The target is a bacterial ABM domain-containing protein.

Target sequence: MNTSSNVLVSIAVLKAKAGKEQALKQELLALVEPTRAEPGNLDYVLFKLRDEQGTFYMREAFRDQAALDAHFSMPYFQRFAATVDDLLEEPLQLIFLEQVSA

Starting nanobody, numbered sequentially along its chain: QVQLVESGGALVQPGGSLRLSCAASGFLISKHLMRWYRQAPGKEREWVATIFGLYGYTAYEDSVKGRFTISRDDARNTVYLQMNSLKPEDTAVYYCAKDDPDLITNTVSHSWGQGTQVTVSS

Backbone model:
């Protein structure tokens, strides 16, 4: 019997080091098409904070925990994860959200 | 050179506890997906637990949930597996693993340690 929805909704927050803003943007853009091609991905959209350079938000949704694990296991994601800290001013934040509206 | 050295395996009675360590060199564990596997005699190597430090992510095989805890110490570049409530079925050589992604082949291989023996018996 299936339980209630297990969709994982999150926002990743990434702030680039000064001078690394374009490099971080390109790394994040490179994740978009491969992630959207994953069977378990439901949403993956990159935003930049208005009126500021170098702060990015990735709005994400995955079908369930297994889908998120599969995403983290992808070769392209693991390579991104291994190098992204060199571009970041502060540690990446991943904020899990509960949907409260339909 | 990537190296993984497991330690802490021992003979222990059922219900006991052990803490395994995986000392890593040649890379930063905080940036990689790290896993524990185990291999019992005559069986294939099976996944036990995963830690992915970038997101604070952990995951466990069903038979060890609630008994085993994977953790890391970034300053010592070491991954741990705390094993509680040990059962004879947990007897195996335990291996630490680092994923090695290859974007050209779109595959993931593993870098392995030498393993550490855990034996649970009376």
């Amino acid at each position: 019997m299936n339980t209630s929805s297990n969709v994982l909704v999150s926002i990743a927050v990434l702030k680039a080091k000064a001078g690394k803003e374009q490099a971080l943007k390109q790394e994040l853009l490179a994740l978009v098409e491969p992630t959207r091609a994953e069977p378990g991905n439901l949403d993956y959209v990159l935003f930049k904070l208005r009126d500021e350079q170098g702060t990015f938000y990735m709005r994400e949704a995955f079908r369930d925990q297994a889908a998120l694990d599969a995403h983290f296991s992808m070769p392209y994601f693991q390579r991104f994860a291994a190098t992204v800290d060199d571009l970041l001013e502060e540690p990446l934040q991943l904020i899990f959200l509960e949907q409260v509206s339909a | 050179q990537v190296q993984l050295v497991e330690s802490g395996g021992a003979l222990v009675q059922p219900g006991g506890s052990l803490r395994l360590s995986c000392a890593a060199s040649g890379f930063l564990i905080s940036k990689h997906l790290m896993r524990w596997y185990r291999q019992a005699p005559g069986k294939e190597r099976e996944w036990v637990a995963t830690i992915f430090g970038l997101y604070g992510y952990t995951a466990y095989e069903d038979s060890v949930k609630g008994r085993f805890t994977i953790s890391r110490d970034d300053a010592r570049n070491t991954v741990y597996l705390q094993m509680n409530s040990l059962k004879p079925e947990d007897t195996a050589v335990y291996y630490c693993a680092k994923d090695d992604p290859d974007l050209i082949t779109n595959t993931v291989s593993h870098s392995w340690g030498q393993g550490t023996q855990v034996t649970v018996s009376s």

All structures and outcomes are computed rather than measured, with each change in binding reflecting how a predictive model rates that mutant's interface.

## Mutant 1

Changing the binder's lysine 31 to isoleucine, arginine 35 to tyrosine, leucine 54 to glycine and tyrosine 55 to phenylalanine is disfavored by the calculation relative to the starting design. Originally, Lys31 forms a salt bridge with target Asp86, Arg35 hydrogen-bonds to target Ser73, and Leu54 and Tyr55 cover a hydrophobic patch around target Leu92. The mutant cannot be placed reliably on the target. Lost polar partners or the missing leucine side chain could be responsible, but the effects are not separated.

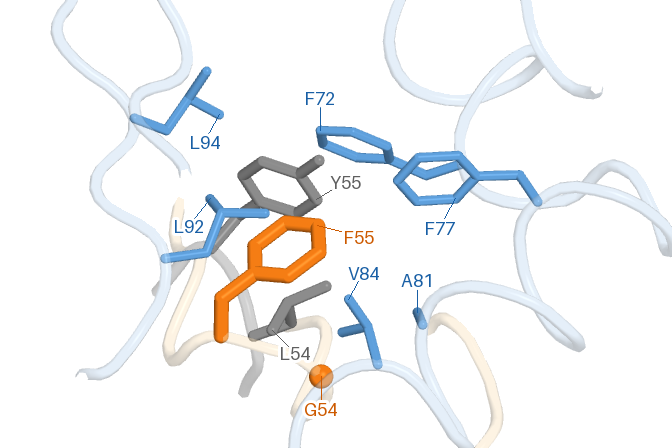
Tyrosine 55 to phenylalanine and leucine 54 to glycine, with old side chains in gray, new ones in orange and target residues, including Phe72, Ala81 and Leu92, in blue. Each close-up shows one of several predicted models, with close polar atoms joined by dashes; the text follows the consensus of the predictions, so the two can differ.

## Mutant 2

Phenylalanine 52 to proline is strongly disfavored. In the starting binder, this CDR2 ring lies against target Phe72, Phe77 and Ala81, whereas the mutant has no dependable bound arrangement. Proline probably leaves much of that nonpolar surface uncovered, and its constrained backbone may also distort the loop.

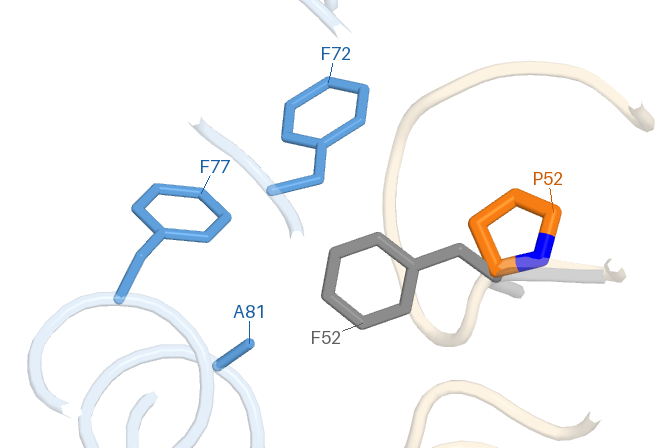
Phenylalanine 52 to proline, overlaid on the earlier pose with target Phe72, Phe77 and Ala81.

## Mutant 3

Leucine 33 to glycine with tyrosine 57 to asparagine is strongly disfavored by the calculation. Both original side chains meet target Phe72, and Leu33, in CDR1, also contacts target Gln78. The new contacts are uncertain, but shrinking both residues plausibly strips packing from around the target's aromatic ring.

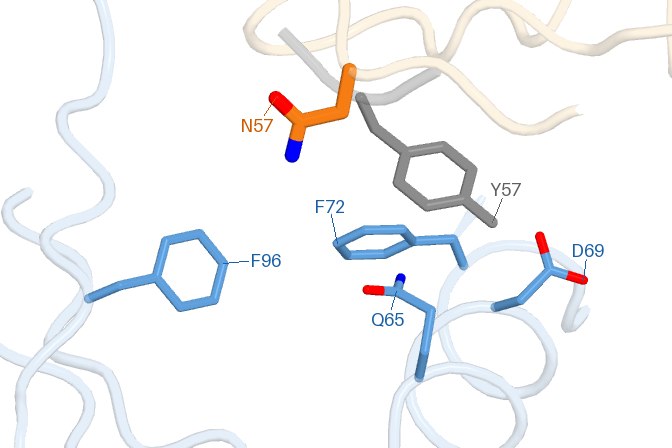
Tyrosine 57 to asparagine, superimposed on the earlier pose beside target Gln65, Asp69 and Phe72.

## Mutant 4

Together, histidine 32 to arginine, leucine 54 to phenylalanine, proline 101 to aspartate and aspartate 102 to glutamate are disfavored. Binder His32 and Asp102 only graze the target. Leu54, however, rests on target Ala81, Val84 and Leu92, while Pro101 meets target Pro75 and Gln78 and makes a backbone hydrogen bond to Arg79. These more engaged positions are the likelier sources of the loss, although no reliable complex is available to confirm it.

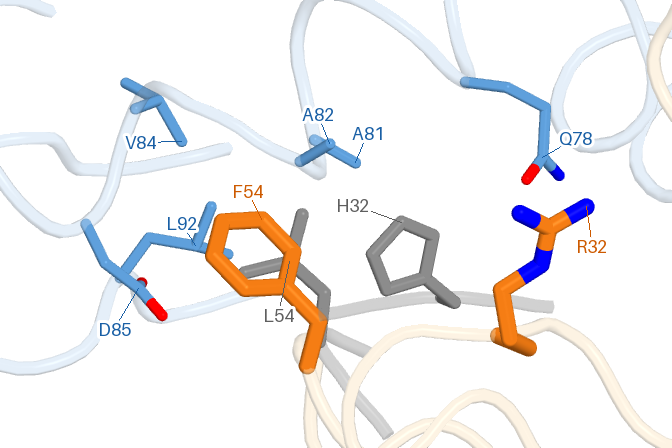
Leucine 54 to phenylalanine and histidine 32 to arginine, with target Ala81, Ala82, Val84 and Leu92.

## Mutant 5

Pairing tyrosine 57 to lysine with proline 101 to aspartate is strongly disfavored. Charged side chains replace the rings that lie against target Phe72 and Pro75, respectively, and the binder's placement becomes uncertain. Burying charge against nonpolar surfaces is generally costly, which could apply at either site.

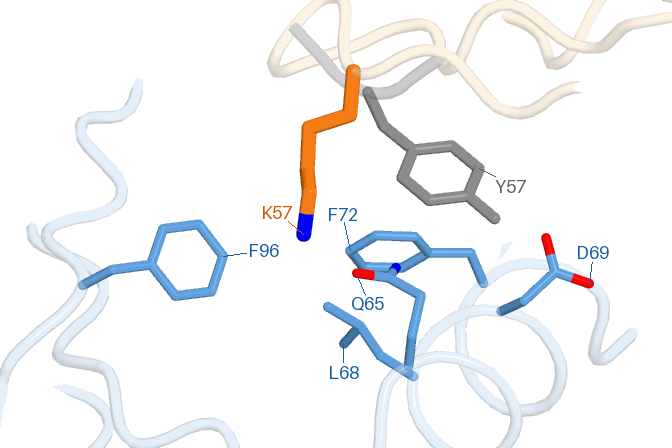
Tyrosine 57 to lysine, laid over the earlier pose near target Leu68, Asp69 and Phe72.

## Mutant 6

On its own, valine 108 to alanine is disfavored by the calculation. The binder's Val108, in CDR3, sits against target Pro75. The mutant's contacts are unresolved, but alanine may be too short to maintain this packing, suggesting that even a small hydrophobic contact matters here.

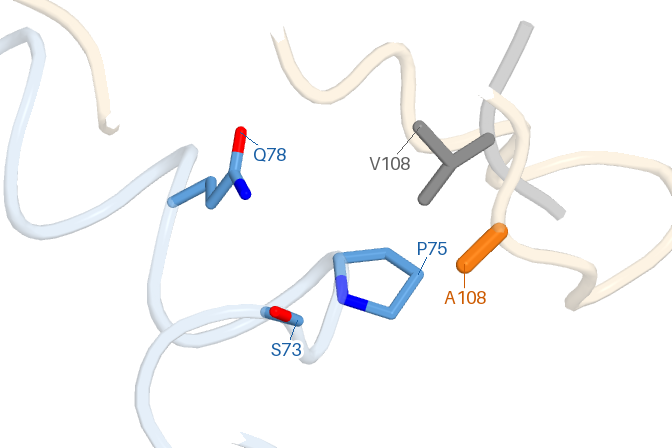
Valine 108 to alanine, with target Ser73, Pro75 and Gln78.

## Mutant 7

The combination of histidine 32 to leucine and tyrosine 57 to histidine is disfavored. In the starting binder, His32 only brushes target Ala82, while Tyr57 leans on target Phe72. The smaller, more polar histidine ring may replace tyrosine poorly, though the second substitution and an uncertain pose leave the cause open.

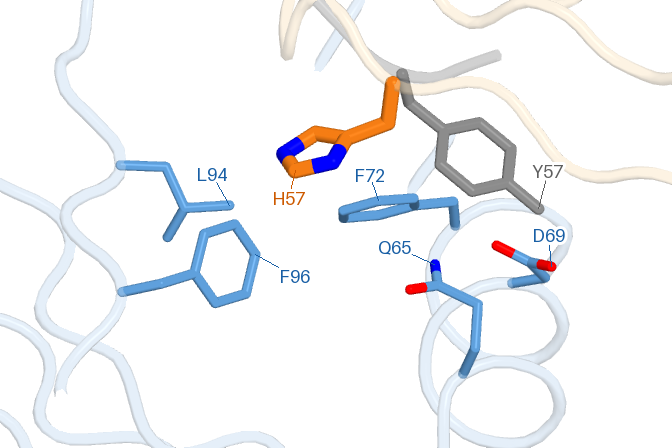
Tyrosine 57 to histidine, alongside target Asp69, Phe72 and Leu94.

## Mutant 8

Tyrosine 57 to threonine, made alone, is disfavored. No trustworthy pose emerges, but a short, branched side chain is unlikely to reach across target Phe72 as the tyrosine ring does. This result isolates binder position 57, and lost aromatic packing would also fit the earlier mutants carrying asparagine, lysine or histidine there.

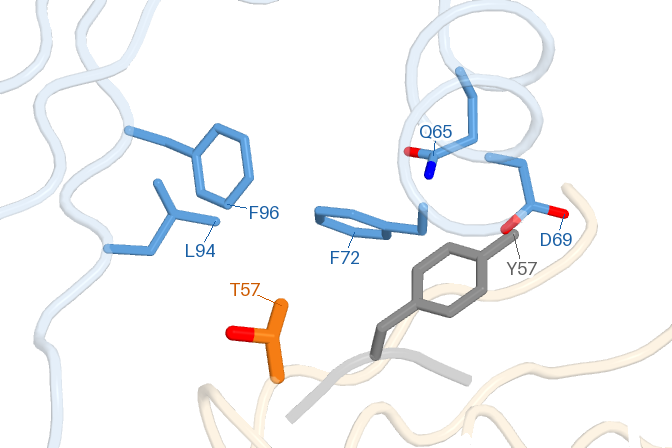
Tyrosine 57 to threonine, with target Gln65, Asp69 and Phe72.

## Mutant 9

Changing phenylalanine 52 to arginine and tyrosine 55 to arginine is strongly disfavored. Both binder rings originally contact target Phe72 and Phe77, with Tyr55 extending to target Leu92 and Leu94. The model finds no convincing placement for the mutant, probably because positive charges are poorly suited to this hydrophobic patch. The starting nanobody remains the best design so far.

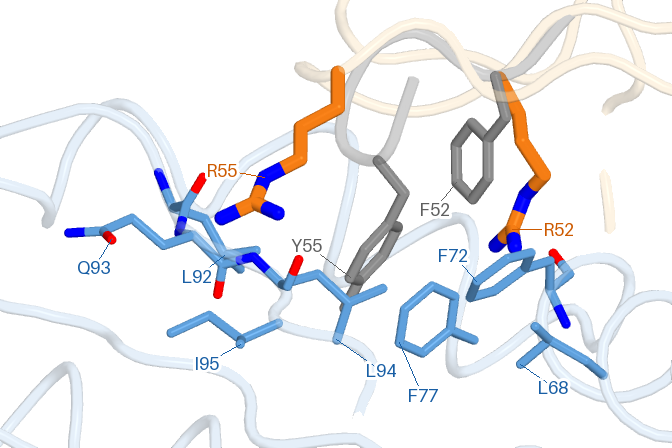
Phenylalanine 52 to arginine and tyrosine 55 to arginine, overlaid on the earlier pose with target Phe72, Phe77, Leu92 and Leu94.

## Mutant 10

Tyrosine 55 to phenylalanine is favored by the calculation and is carried forward. The new ring touches the same target residues as the old one: Phe72, Phe77, Leu92 and Leu94. The contacts alone therefore do not explain the gain, but removing the hydroxyl may spare the cost of burying a polar group. Mutant 1 also contains this substitution, so its loss there appears to depend on the accompanying changes.

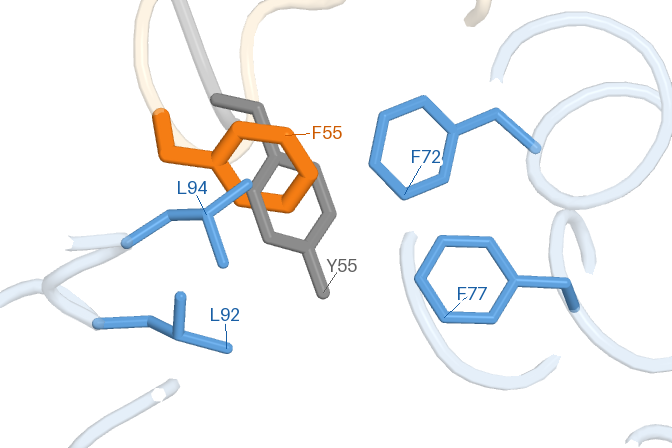
Tyrosine 55 to phenylalanine, among target Phe72, Phe77, Leu92 and Leu94.

## Mutant 11

Added to mutant 10, serine 30 to arginine and aspartate 100 to asparagine are favored, giving a new best design so far. Binder Ser30 has no persistent partner, whereas Arg30 forms a salt bridge with target Asp85. Position 100 makes no stable contact in either form. Elsewhere, binder Leu54 gains contact with target Asp85, and Phe55 gains target Ala81 while losing Leu94. The salt bridge is an appealing explanation, but neither substitution is tested alone.

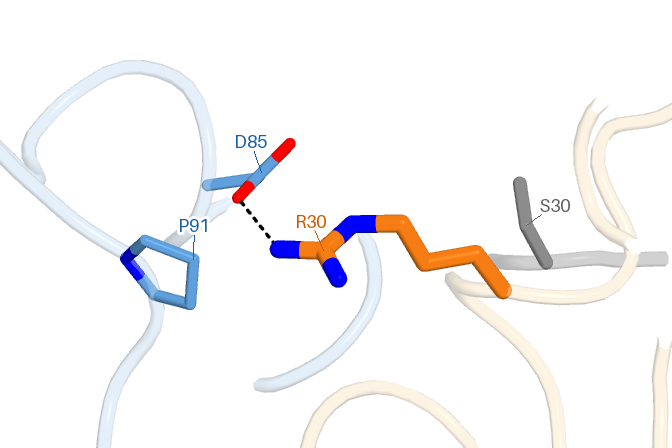
Serine 30 to arginine, with target Asp85 and Pro91.

## Mutant 12

Proline 101 to serine with aspartate 102 to serine is strongly disfavored relative to mutant 11. Binder Pro101 fits against target Pro75 and Gln78, while Asp102 only skims Pro75. The mutant's binding geometry is unclear. Losing proline could both remove packing and loosen CDR3, although a contribution from position 102 cannot be excluded.

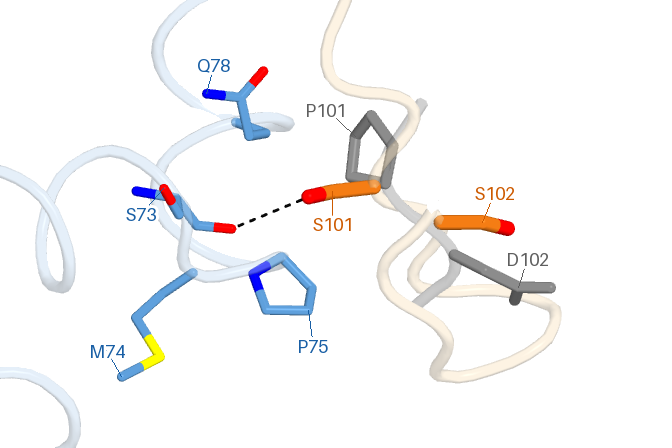
Proline 101 to serine and aspartate 102 to serine, near target Pro75 and Gln78.

## Mutant 13

This mutant combines phenylalanine 55 to serine, aspartate 99 to glutamate, proline 101 to leucine and asparagine 106 to aspartate, and the calculation strongly disfavors it. Serine removes the binder ring covering target Phe72, Phe77, Ala81 and Leu92. Lengthening Asp99 may upset its hydrogen bond to target Gln78, and replacing Pro101 may disturb packing at target Pro75, which Asn106 touches only lightly. With several changes and no dependable pose, the loss cannot be apportioned.

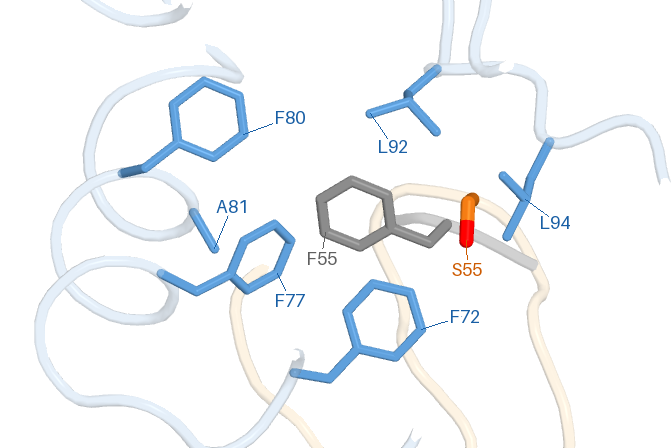
Phenylalanine 55 to serine, with target Phe72, Phe77, Ala81 and Leu92.

## Mutant 14

Tyrosine 57 to lysine together with threonine 107 to tyrosine is strongly disfavored. In the best design so far, Tyr57 contacts target Leu68 and Phe72, and Thr107 lies just within reach of target Pro75. The new contacts cannot be assigned. The result echoes mutant 5 and fits a preference for the ring at 57, but lysine has a companion substitution in both cases.

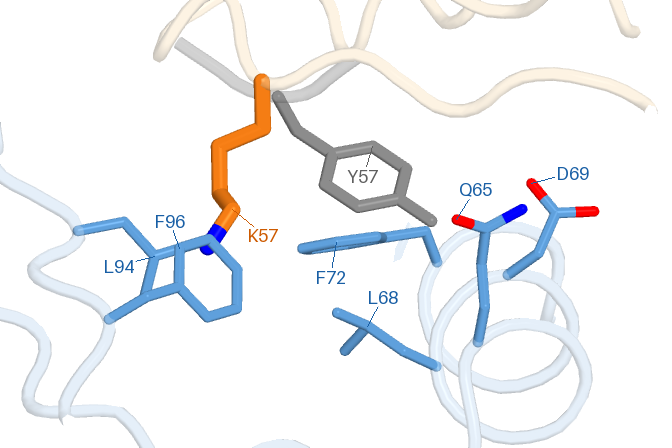
Tyrosine 57 to lysine, superimposed on the earlier pose with target Leu68, Phe72 and Leu94.

## Mutant 15

As a group, phenylalanine 52 to proline, tyrosine 57 to phenylalanine, leucine 103 to phenylalanine and valine 108 to isoleucine are strongly disfavored. The original CDR2 residues both meet target Phe72, and the CDR3 pair both meet target Pro75. The mutant has no well-defined position on the target. Because proline at 52 is very damaging alone in mutant 2, the outcome says little about the other, more conservative substitutions.

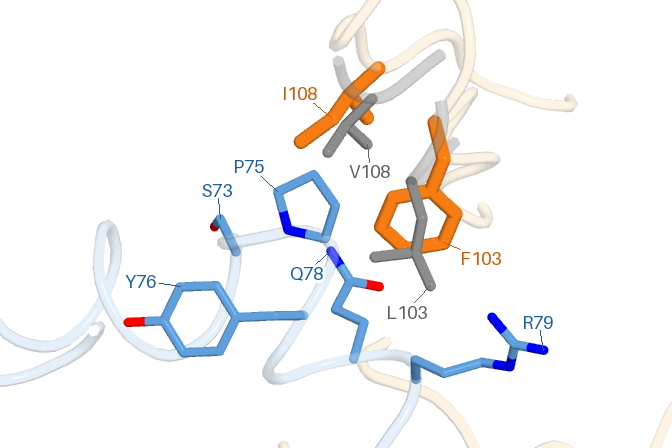
Leucine 103 to phenylalanine and valine 108 to isoleucine, laid over the earlier pose beside target Pro75, Tyr76 and Arg79.

## Mutant 16

Isoleucine 29 to valine is essentially neutral in the calculation, so mutant 11 stays the best design so far. Neither side chain at this CDR1 position engages the target consistently. Binder Lys31 picks up contact with target Asp85, and Tyr57 with target Asp69, showing that added contacts need not improve predicted binding.

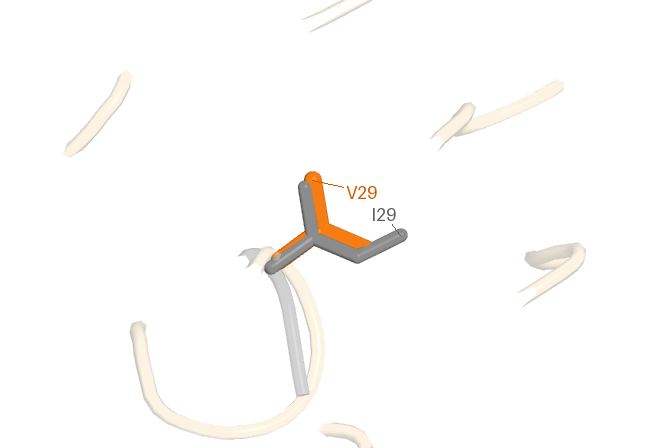
Isoleucine 29 to valine, with no target residue near enough to be drawn.

## Mutant 17

Leucine 28 to isoleucine, isoleucine 29 to valine, histidine 32 to asparagine and histidine 110 to tyrosine are jointly favored, and all are carried forward. None of the new residues makes lasting contact with the target, and the marginal touch between binder His32 and target Ala82 disappears. The contacts do not account for the gain. An indirect effect on loop shape is possible.

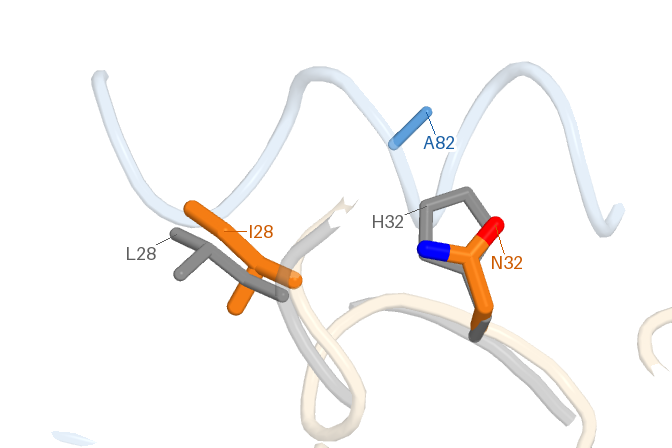
Histidine 32 to asparagine and leucine 28 to isoleucine, with target Ala82.

## Mutant 18

Compared with mutant 17, leucine 33 to tyrosine plus aspartate 99 to asparagine is strongly disfavored. Binder Leu33 nestles against target Phe72, Ser73 and Gln78, and Asp99 hydrogen-bonds to that same glutamine. The mutant complex is too uncertain to interpret. Tyrosine may crowd the site, while neutral asparagine may be a poorer partner for the glutamine's amide.

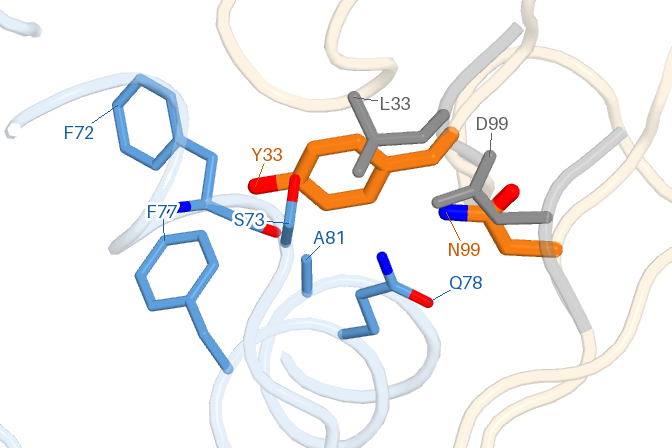
Leucine 33 to tyrosine and aspartate 99 to asparagine, overlaid on the earlier pose with target Phe72, Ser73 and Gln78.

## Mutant 19

Phenylalanine 52 to proline with leucine 103 to lysine is strongly disfavored by the calculation. Binder Leu103 lies against target Pro75, Tyr76 and Arg79, so lysine could bring a positive charge close to another. However, no reliable pose is obtained, and losing the Phe52 ring from target Phe72, Phe77 and Ala81 may be explanation enough.

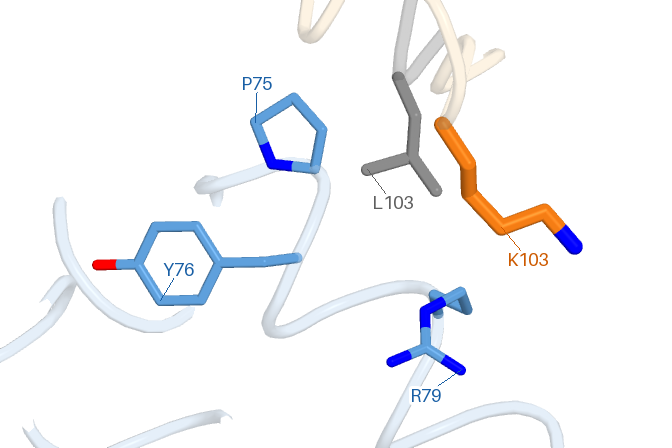
Leucine 103 to lysine, with target Pro75, Tyr76 and Arg79.

## What the predictions favor

Mutant 17 is the best design overall and is strongly favored over the start, although its predicted interface is only moderately confident. It combines the substitutions of mutants 10, 11 and 17.

Final sequence: QVQLVESGGALVQPGGSLRLSCAASGFIVRKNLMRWYRQAPGKEREWVATIFGLFGYTAYEDSVKGRFTISRDDARNTVYLQMNSLKPEDTAVYYCAKDNPDLITNTVSYSWGQGTQVTVSS

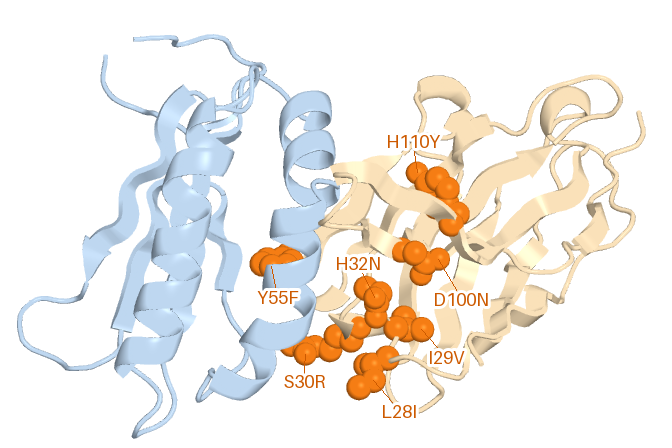
The final complex, with the target in pale blue, the binder in pale orange and side chains that differ from the start as orange spheres.

The predictions favor a binder that covers the target's largely helical hydrophobic patch with aromatic CDR2 residues. Binder Phe52 and Phe55 share target Phe72, Phe77 and Ala81, with phenylalanine preferred over tyrosine at 55. Tyr57 lies on target Leu68 and Phe72 and, in the final model, hydrogen-bonds to Asp69. Nonpolar binder residues continue the interface, with Leu33 beside target Phe72, and Pro101, Leu103 and Val108 around target Pro75. Single substitutions support the choices at 52, 55, 57 and 108, while the others rest on contacts and combined changes.

Around this packing, the favored designs supply complementary polar groups: binder Arg30 and Lys31 pair with target Asp85 and Asp86, and binder Arg35 and Asp99 hydrogen-bond to target Ser73 and Gln78. The predictions argue against proline at 52, against shortening the side chains at 57 or 108 and, less directly, against putting charged or very small residues at the other packing positions.